Interviewer: What is the target, and where does the binder sit?

Designer: It is orotate phosphoribosyltransferase from Nitrososphaerota. An 82-residue minibinder lays two helices across a patch of helices, strands and loops. Nothing here has been made or tested; all structures and binding effects are predictions.

Interviewer: The target sequence is: MSYIDELTALLRRSNCVKSGEFTLSSGRRSRIYIDLRSILSHPREFKKLISLCSQAIGEIEFEILAGVESSGIPLATALALENELPMIYVRREAKAHGLGKIVEGDFEPGRRVLVVDDVATTGSSLARAVEALRSAGLLVSDAFVVVDRREGAGEKLAALNVKLTPLATVDQILSRLNGGGSGC

The starting binder is: SMSEEEREQRRVRLNFRLEFLQENKRLAEERKREAEAQLRALGGDAGSEEGQALQELIGALARMIENDQRQIESTKAALAAL

Modelled complex:
């Protein structure tokens, strides 16, 4: 069984696959929508997801995980605990009265960071996180997401010399859901 | 034996890595073709800001593809040695 089959099954079992008529931010229509927030309520499936993610990032060179607020923080936290890695996170917005520091946690300048989020769409949040981390003195060459919706994030990050590594694309997941729809 | 169990565990990890690298290379190749098509649609002039951004993206994707290919070859060799 391929890892995409395993991922698709765990997403289905954890209520992360939503059905209906959806218009993606790209304008493309889909009957199926992937929402990873439900994984938090399914600890066995979440543990399986973390195992797949840990394998996927095993060859990426980094020292610190950085979760993108809010949805990337649970994923980064579970990966950090599973792999005994330090973690920091990037706020969505600076505080109203702050001078724009949005990187939270302890780190030393010059450390290499893996930026983590659950789903990549346009990549704007990931790009802002990369910029904030670099401004804080960290080295960022890689970002990881569970699902890439293929809405331009990979290209946006590549322009910043950051490789986006998804565990799967939305197309790979939808292919397995549609191929498994046979009634027999 | 211990050797057989350890070999099977390593085979599973290497097969995951091989499949994962192959999919990432395929995605990078697809994105590179899309960027090349976008560059052609602009007329290909290196003077435009958008054209230069596309050329830089194409270069970055080409480097990613080459690196993924090297890792695919290394992973296949490791599988063959089991």
């Amino acid at each position: 069984m391929s890892y995409i089959d395993e991922l698709t099954a765990l997403l289905r079992r954890s209520n992360c696959v939503k059905s209906g008529e959806f218009t993606l931010s790209s304008g493309r229509r889909s009957r199926i929508y992937i929402d990873l927030r439900s994984i938090l309520s399914h600890p066995r499936e979440f543990k399986k997801l973390i195992s797949l993610c840990s394998q996927a990032i095993g060859e990426i060179e980094f020292e610190i995980l950085a979760g993108v607020e809010s949805s990337g923080i649970p994923l980064a936290t579970a990966l950090a605990l599973e792999n005994e890695l330090p973690m920091i996170y990037v706020r969505r917005e600076a505080k109203a009265h702050g001078l724009g520091k949005i990187v939270e946690g302890d780190f030393e300048p010059g450390r290499r960071v893996l930026v983590v989020d659950d789903v990549a769409t346009t990549g704007s949040s990931l790009a802002r996180a990369v910029e904030a981390l670099r401004s804080a003195g960290l080295l960022v060459s890689d970002a990881f997401v569970v699902v890439d919706r293929r809405e331009g994030a990979g290209e946006k990050l590549a322009a910043l010399n950051v490789k986006l590594t998804p565990l799967a694309t939305v197309d790979q997941i939808l292919s397995r859901l549609n191929g498994g729809g046979s009634g027999c | 034996s211990m050797s057989e169990e350890e070999r099977e565990q390593r085979r599973v990890r290497l097969n995951f890595r091989l499949e994962f690298l192959q999919e990432n290379k395929r995605l990078a190749e697809e994105r590179k073709r899309e960027a090349e098509a976008q560059l052609r649609a602009l007329g290909g002039d290196a003077g435009s800001e958008e054209g230069q951004a596309l050329q830089e993206l194409i270069g970055a994707l080409a480097r990613m593809i080459e690196n993924d290919q090297r890792q695919i070859e290394s992973t296949k060799a490791a599988l063959a040695a089991l």

Binder Phe20, in the first helix, rests against target Tyr3, Ala56, Thr165 and Leu167. Suppose Phe20Asn is introduced. What happens?

Designer: Predicted binding improves greatly, and this variant becomes the current lead. Asn20 hydrogen-bonds to the backbone of target Pro166, and the binder shifts. Its Arg10 gains a salt bridge to target Glu59 while its Arg17 loses one. A small polar side chain may let the helix settle more favorably.

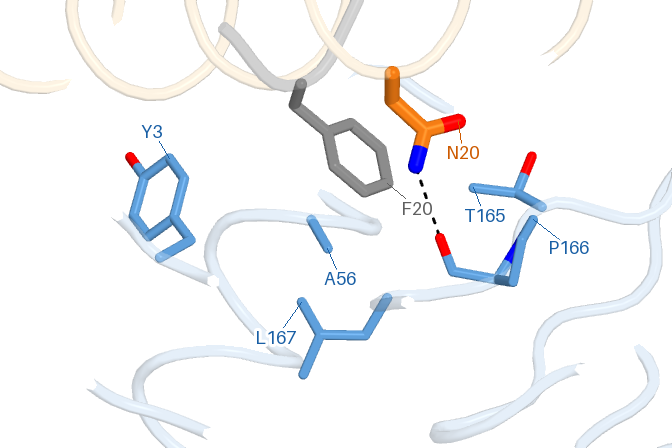
Phe20Asn is shown with the old side chain gray, the new one orange, and target Tyr3, Ala56, Thr165, Pro166 and Leu167 blue. Each close-up shows one of several predicted models, with close polar atoms joined by dashes; the text follows the consensus of the predictions, so the two can differ.

Interviewer: Binder Arg17 still lies against target Glu59. True or false: Arg17Leu strengthens binding.

Designer: False; predicted binding gets much weaker, and the binder cannot be placed reliably. Positive charge near Glu59 probably matters even without a salt bridge.

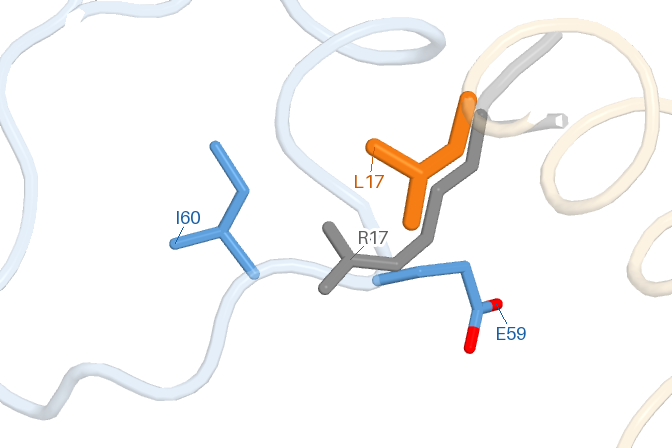
Arg17Leu is shown beside target Glu59 and Ile60.

Interviewer: In the binder's second helix, Leu57 contacts target Glu155. Does Leu57Lys gain or lose affinity against the current lead?

Designer: It loses predicted affinity. Lysine only grazes Glu155, so the opposite charge apparently fails to make up for leucine's packing.

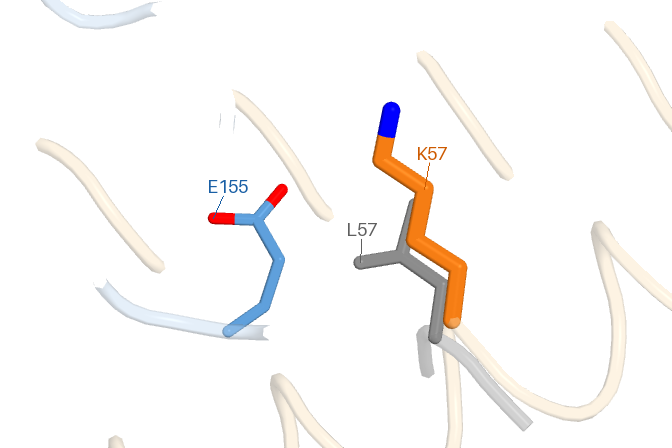
Leu57Lys is shown beside target Glu155.

Interviewer: Binder Arg10 packs against target Glu59 and pairs with its charge. What would Arg10Glu do?

Designer: It would probably weaken binding severely. No dependable bound arrangement emerges, plausibly because glutamate turns attraction into repulsion.

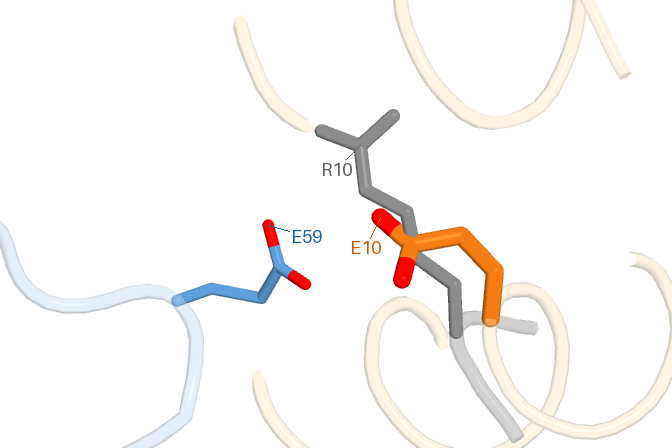
Arg10Glu is overlaid on the earlier design's pose, beside target Glu59.

Interviewer: Back at binder Leu57, against target Glu155, true or false: Leu57Met strengthens binding.

Designer: False; modelled binding gets weaker. Methionine makes no lasting target contact, and binder Arg10 and Arg13 lose their packing against target Glu59. Like lysine, it may be too flexible to replace branched leucine.

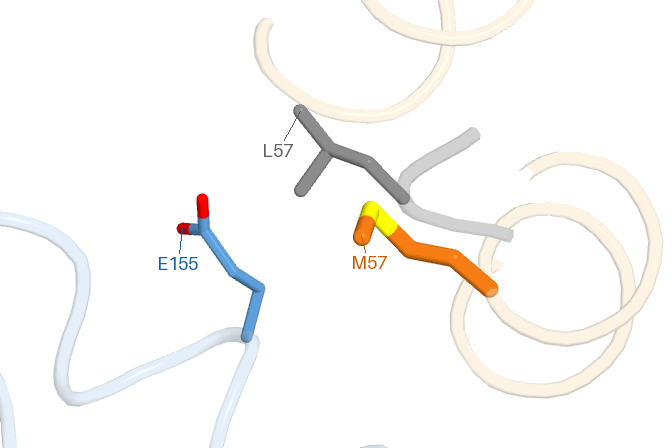
Leu57Met appears with target Glu155.

Interviewer: Arg13, in the binder's first helix, touches target Gln55, Gly58 and Glu59, forming a salt bridge with the last. Does Arg13Tyr gain or lose affinity?

Designer: It is predicted to lose a great deal. Tyrosine contacts target Tyr3, Gln55, Ala56 and Glu59, but the binder shifts, and its Arg10 and Phe16 lose packing. The ring seemingly cannot compensate for that and the missing charge.

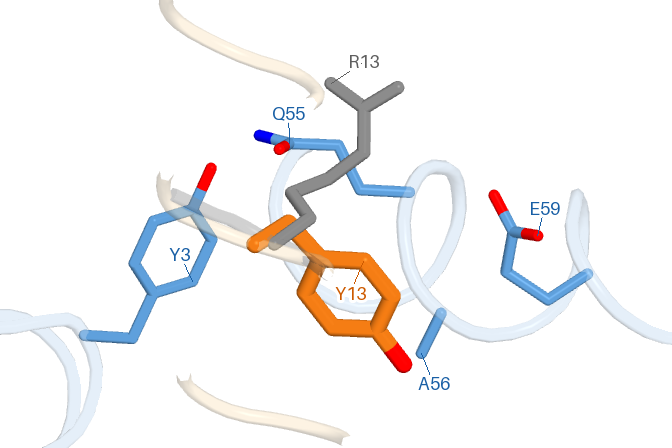
Arg13Tyr appears with target Tyr3, Gln55, Ala56 and Glu59, the old binder overlaid on the new pose.

Interviewer: Asp68, in the binder's second helix, forms a salt bridge with target Lys163. Suppose the substitution is Asp68Tyr.

Designer: Binding would likely weaken sharply. The binder's placement becomes uncertain, which suggests that Lys163 needs a compact acidic partner.

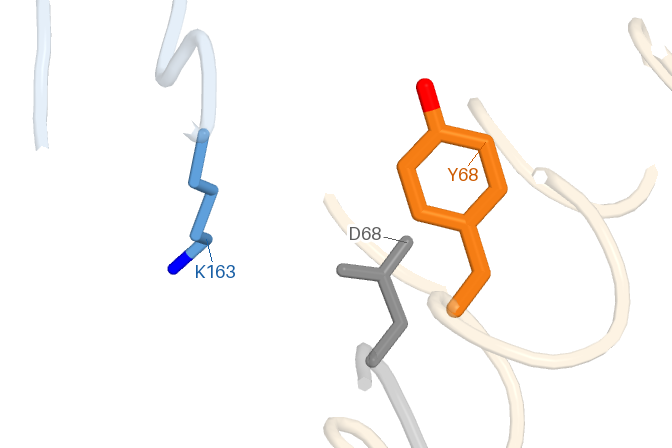
Asp68Tyr is shown beside target Lys163.

Interviewer: Glu30, in the binder's first helix, pairs with target Arg150. True or false: Glu30Gly strengthens binding.

Designer: False; computed binding is far weaker. Glycine keeps no stable target contact. Besides removing the salt bridge, it may loosen the helix.

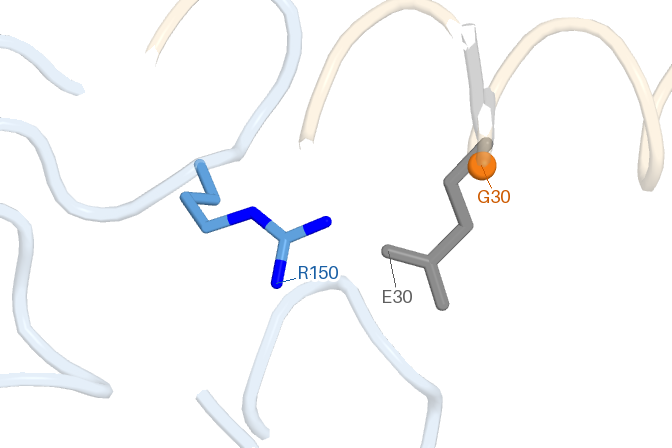
Glu30Gly is shown beside target Arg150.

Interviewer: Leu61, in the binder's second helix, leans on target Glu155. Does Leu61Asn gain or lose affinity?

Designer: Expected affinity falls steeply, with no trustworthy bound position. Polar asparagine probably cannot reproduce leucine's packing against the carbon portion of glutamate.

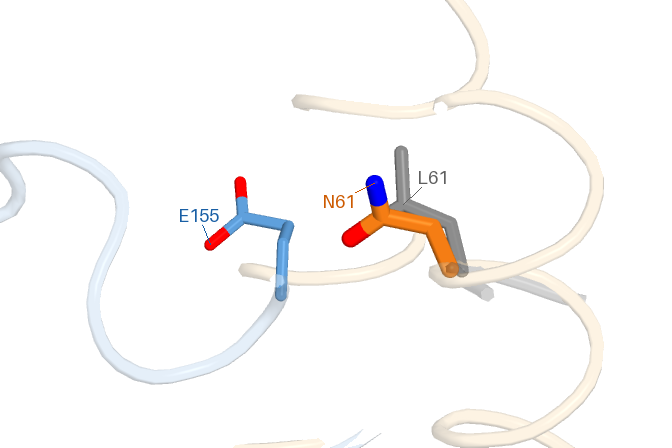
Leu61Asn is overlaid on the earlier design's pose, beside target Glu155.

Interviewer: Leu21, in the binder's first helix, just brushes target Lys163. What would happen with Leu21Trp?

Designer: Binding would probably be much weaker. Tryptophan lies against target Pro166, and the binder docks differently, perhaps because the ring is too bulky for the previous fit.

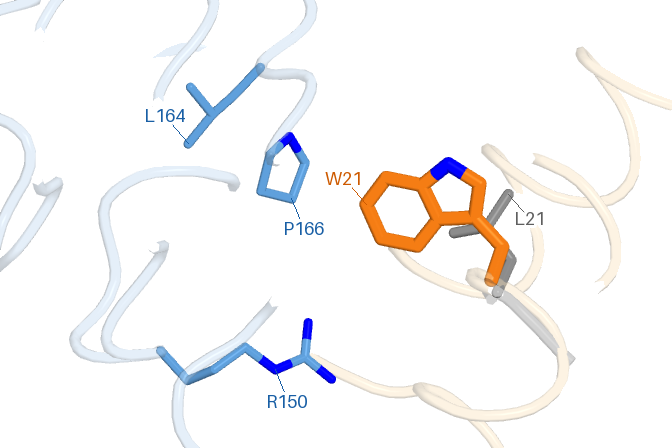
Leu21Trp appears with target Arg150, Leu164 and Pro166, the old binder overlaid on the new pose.

Interviewer: A turn along, binder Asn24 skims target Lys163, Leu164 and Pro166. True or false: Asn24Gln strengthens binding.

Designer: True, predicted binding improves, making Phe20Asn + Asn24Gln the current lead. Glutamine hydrogen-bonds to Lys163 and packs against Pro166, probably thanks to its longer reach. Binder Glu30 loses its bridge to target Arg150, so that bridge alone may not explain the glycine result.

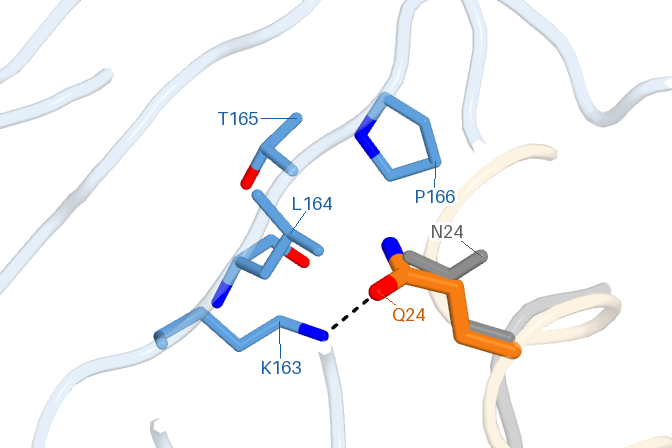
Asn24Gln appears with target Lys163, Leu164, Thr165 and Pro166.

Interviewer: Phe16, in the binder's first helix, sits against target Tyr3, Ala56 and Leu167. Does Phe16Ile gain or lose affinity?

Designer: Neither; predicted affinity is about the same, and the current lead keeps phenylalanine. Isoleucine retains Tyr3 and Ala56 and trades Leu167 for target Gln55. Binder Glu19 and Asn20 gain hydrogen bonds to target Ser2 and Tyr3, respectively, while binder Arg13 loses packing against target Glu59. These changes may cancel out.

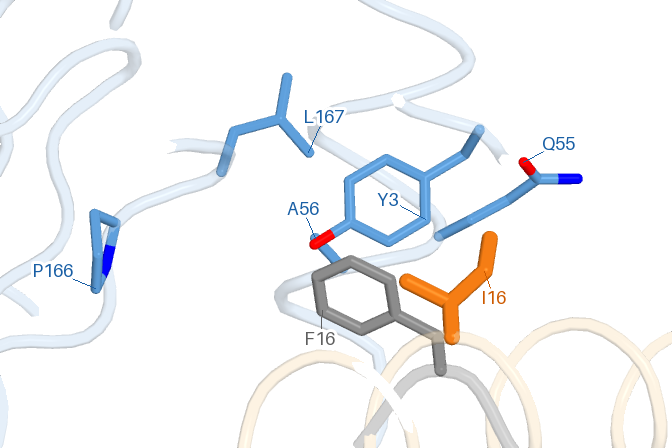
Phe16Ile appears with target Tyr3, Gln55, Ala56, Pro166 and Leu167.

Interviewer: Glu73, in the binder's second helix, has no persistent target contact. Suppose Glu73Ala is introduced.

Designer: Little change in binding is expected, and it is not carried forward. Alanine also stays clear of the target, which likely explains the result, although binder Arg13 loses packing against target Glu59.

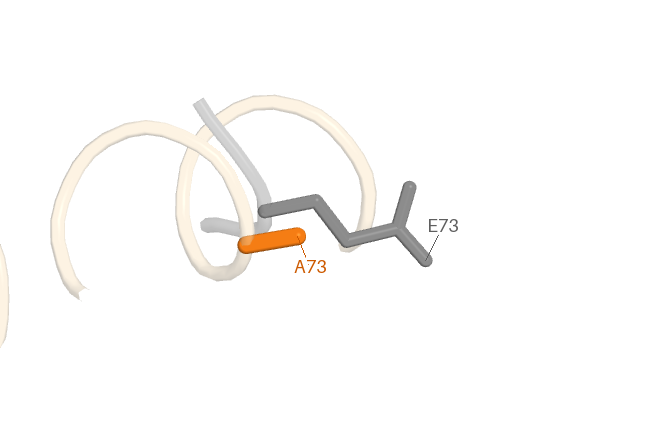
Glu73Ala is shown with no target residue near enough to draw.

Interviewer: On that same helix, binder Met64 covers target Gly154, Glu155 and Ala158. True or false: Met64His strengthens binding.

Designer: False; modelled binding is far weaker. Histidine makes only glancing contact with target Glu155 and Lys163. Its polar ring probably fits this surface less well than a pliable nonpolar chain.

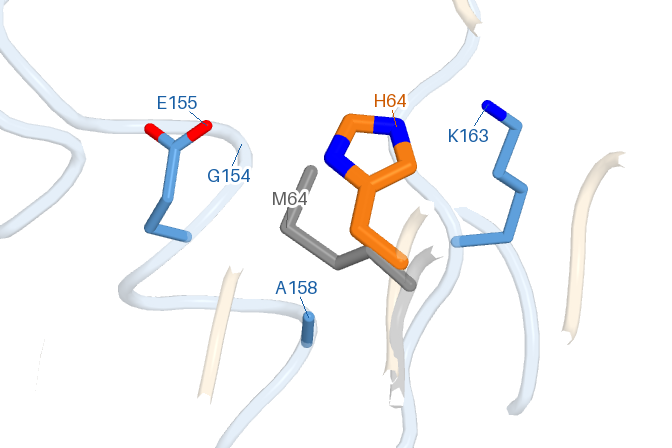
Met64His appears with target Gly154, Glu155, Ala158 and Lys163.

Interviewer: Nearby, binder Ala60 scarcely reaches target Glu155 and Ala158. Does Ala60Ile gain or lose affinity?

Designer: It gains predicted affinity and becomes the current lead. Isoleucine packs against Glu155, probably filling space that alanine leaves open.

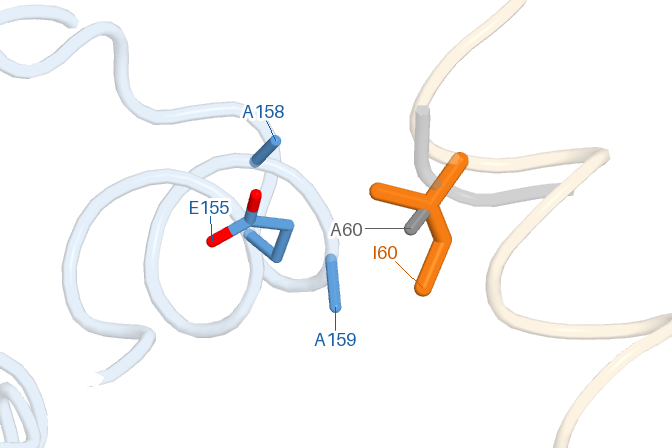
Ala60Ile appears with target Glu155, Ala158 and Ala159.

Interviewer: Which variant is best overall?

Designer: Phe20Asn + Asn24Gln + Ala60Ile, which has a confidently modelled interface and is predicted to bind far better than the start. Its sequence is: SMSEEEREQRRVRLNFRLENLQEQKRLAEERKREAEAQLRALGGDAGSEEGQALQELIGILARMIENDQRQIESTKAALAAL

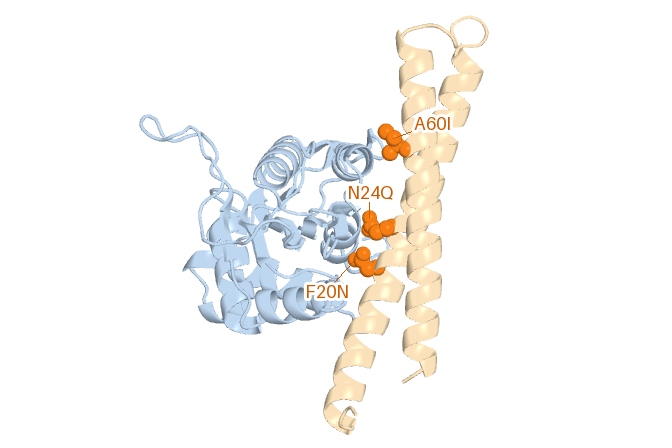
The whole final complex shows the target pale blue and the binder pale orange, with the Phe20Asn, Asn24Gln and Ala60Ile side chains as orange spheres.

Interviewer: What does this target want from a binder?

Designer: On the binder's first helix, the predictions favor arginines at 10, 13 and 17 around target Glu59, and a hydrophobic residue at 16, either phenylalanine or isoleucine, against target Tyr3 and Ala56. They favor asparagine at 20 to bond with the backbone of target Pro166, and glutamine at 24 to pack against that proline.

On the second helix, they favor nonpolar side chains around target Glu155, despite its charge: leucines at 57 and 61, isoleucine at 60 and methionine at 64. Aspartate at 68 supplies a partner for target Lys163.

They argue against removing those arginines or that aspartate, placing large rings at 20 or 21, putting glycine at 30, using long unbranched chains at 57, or making 61 or 64 polar.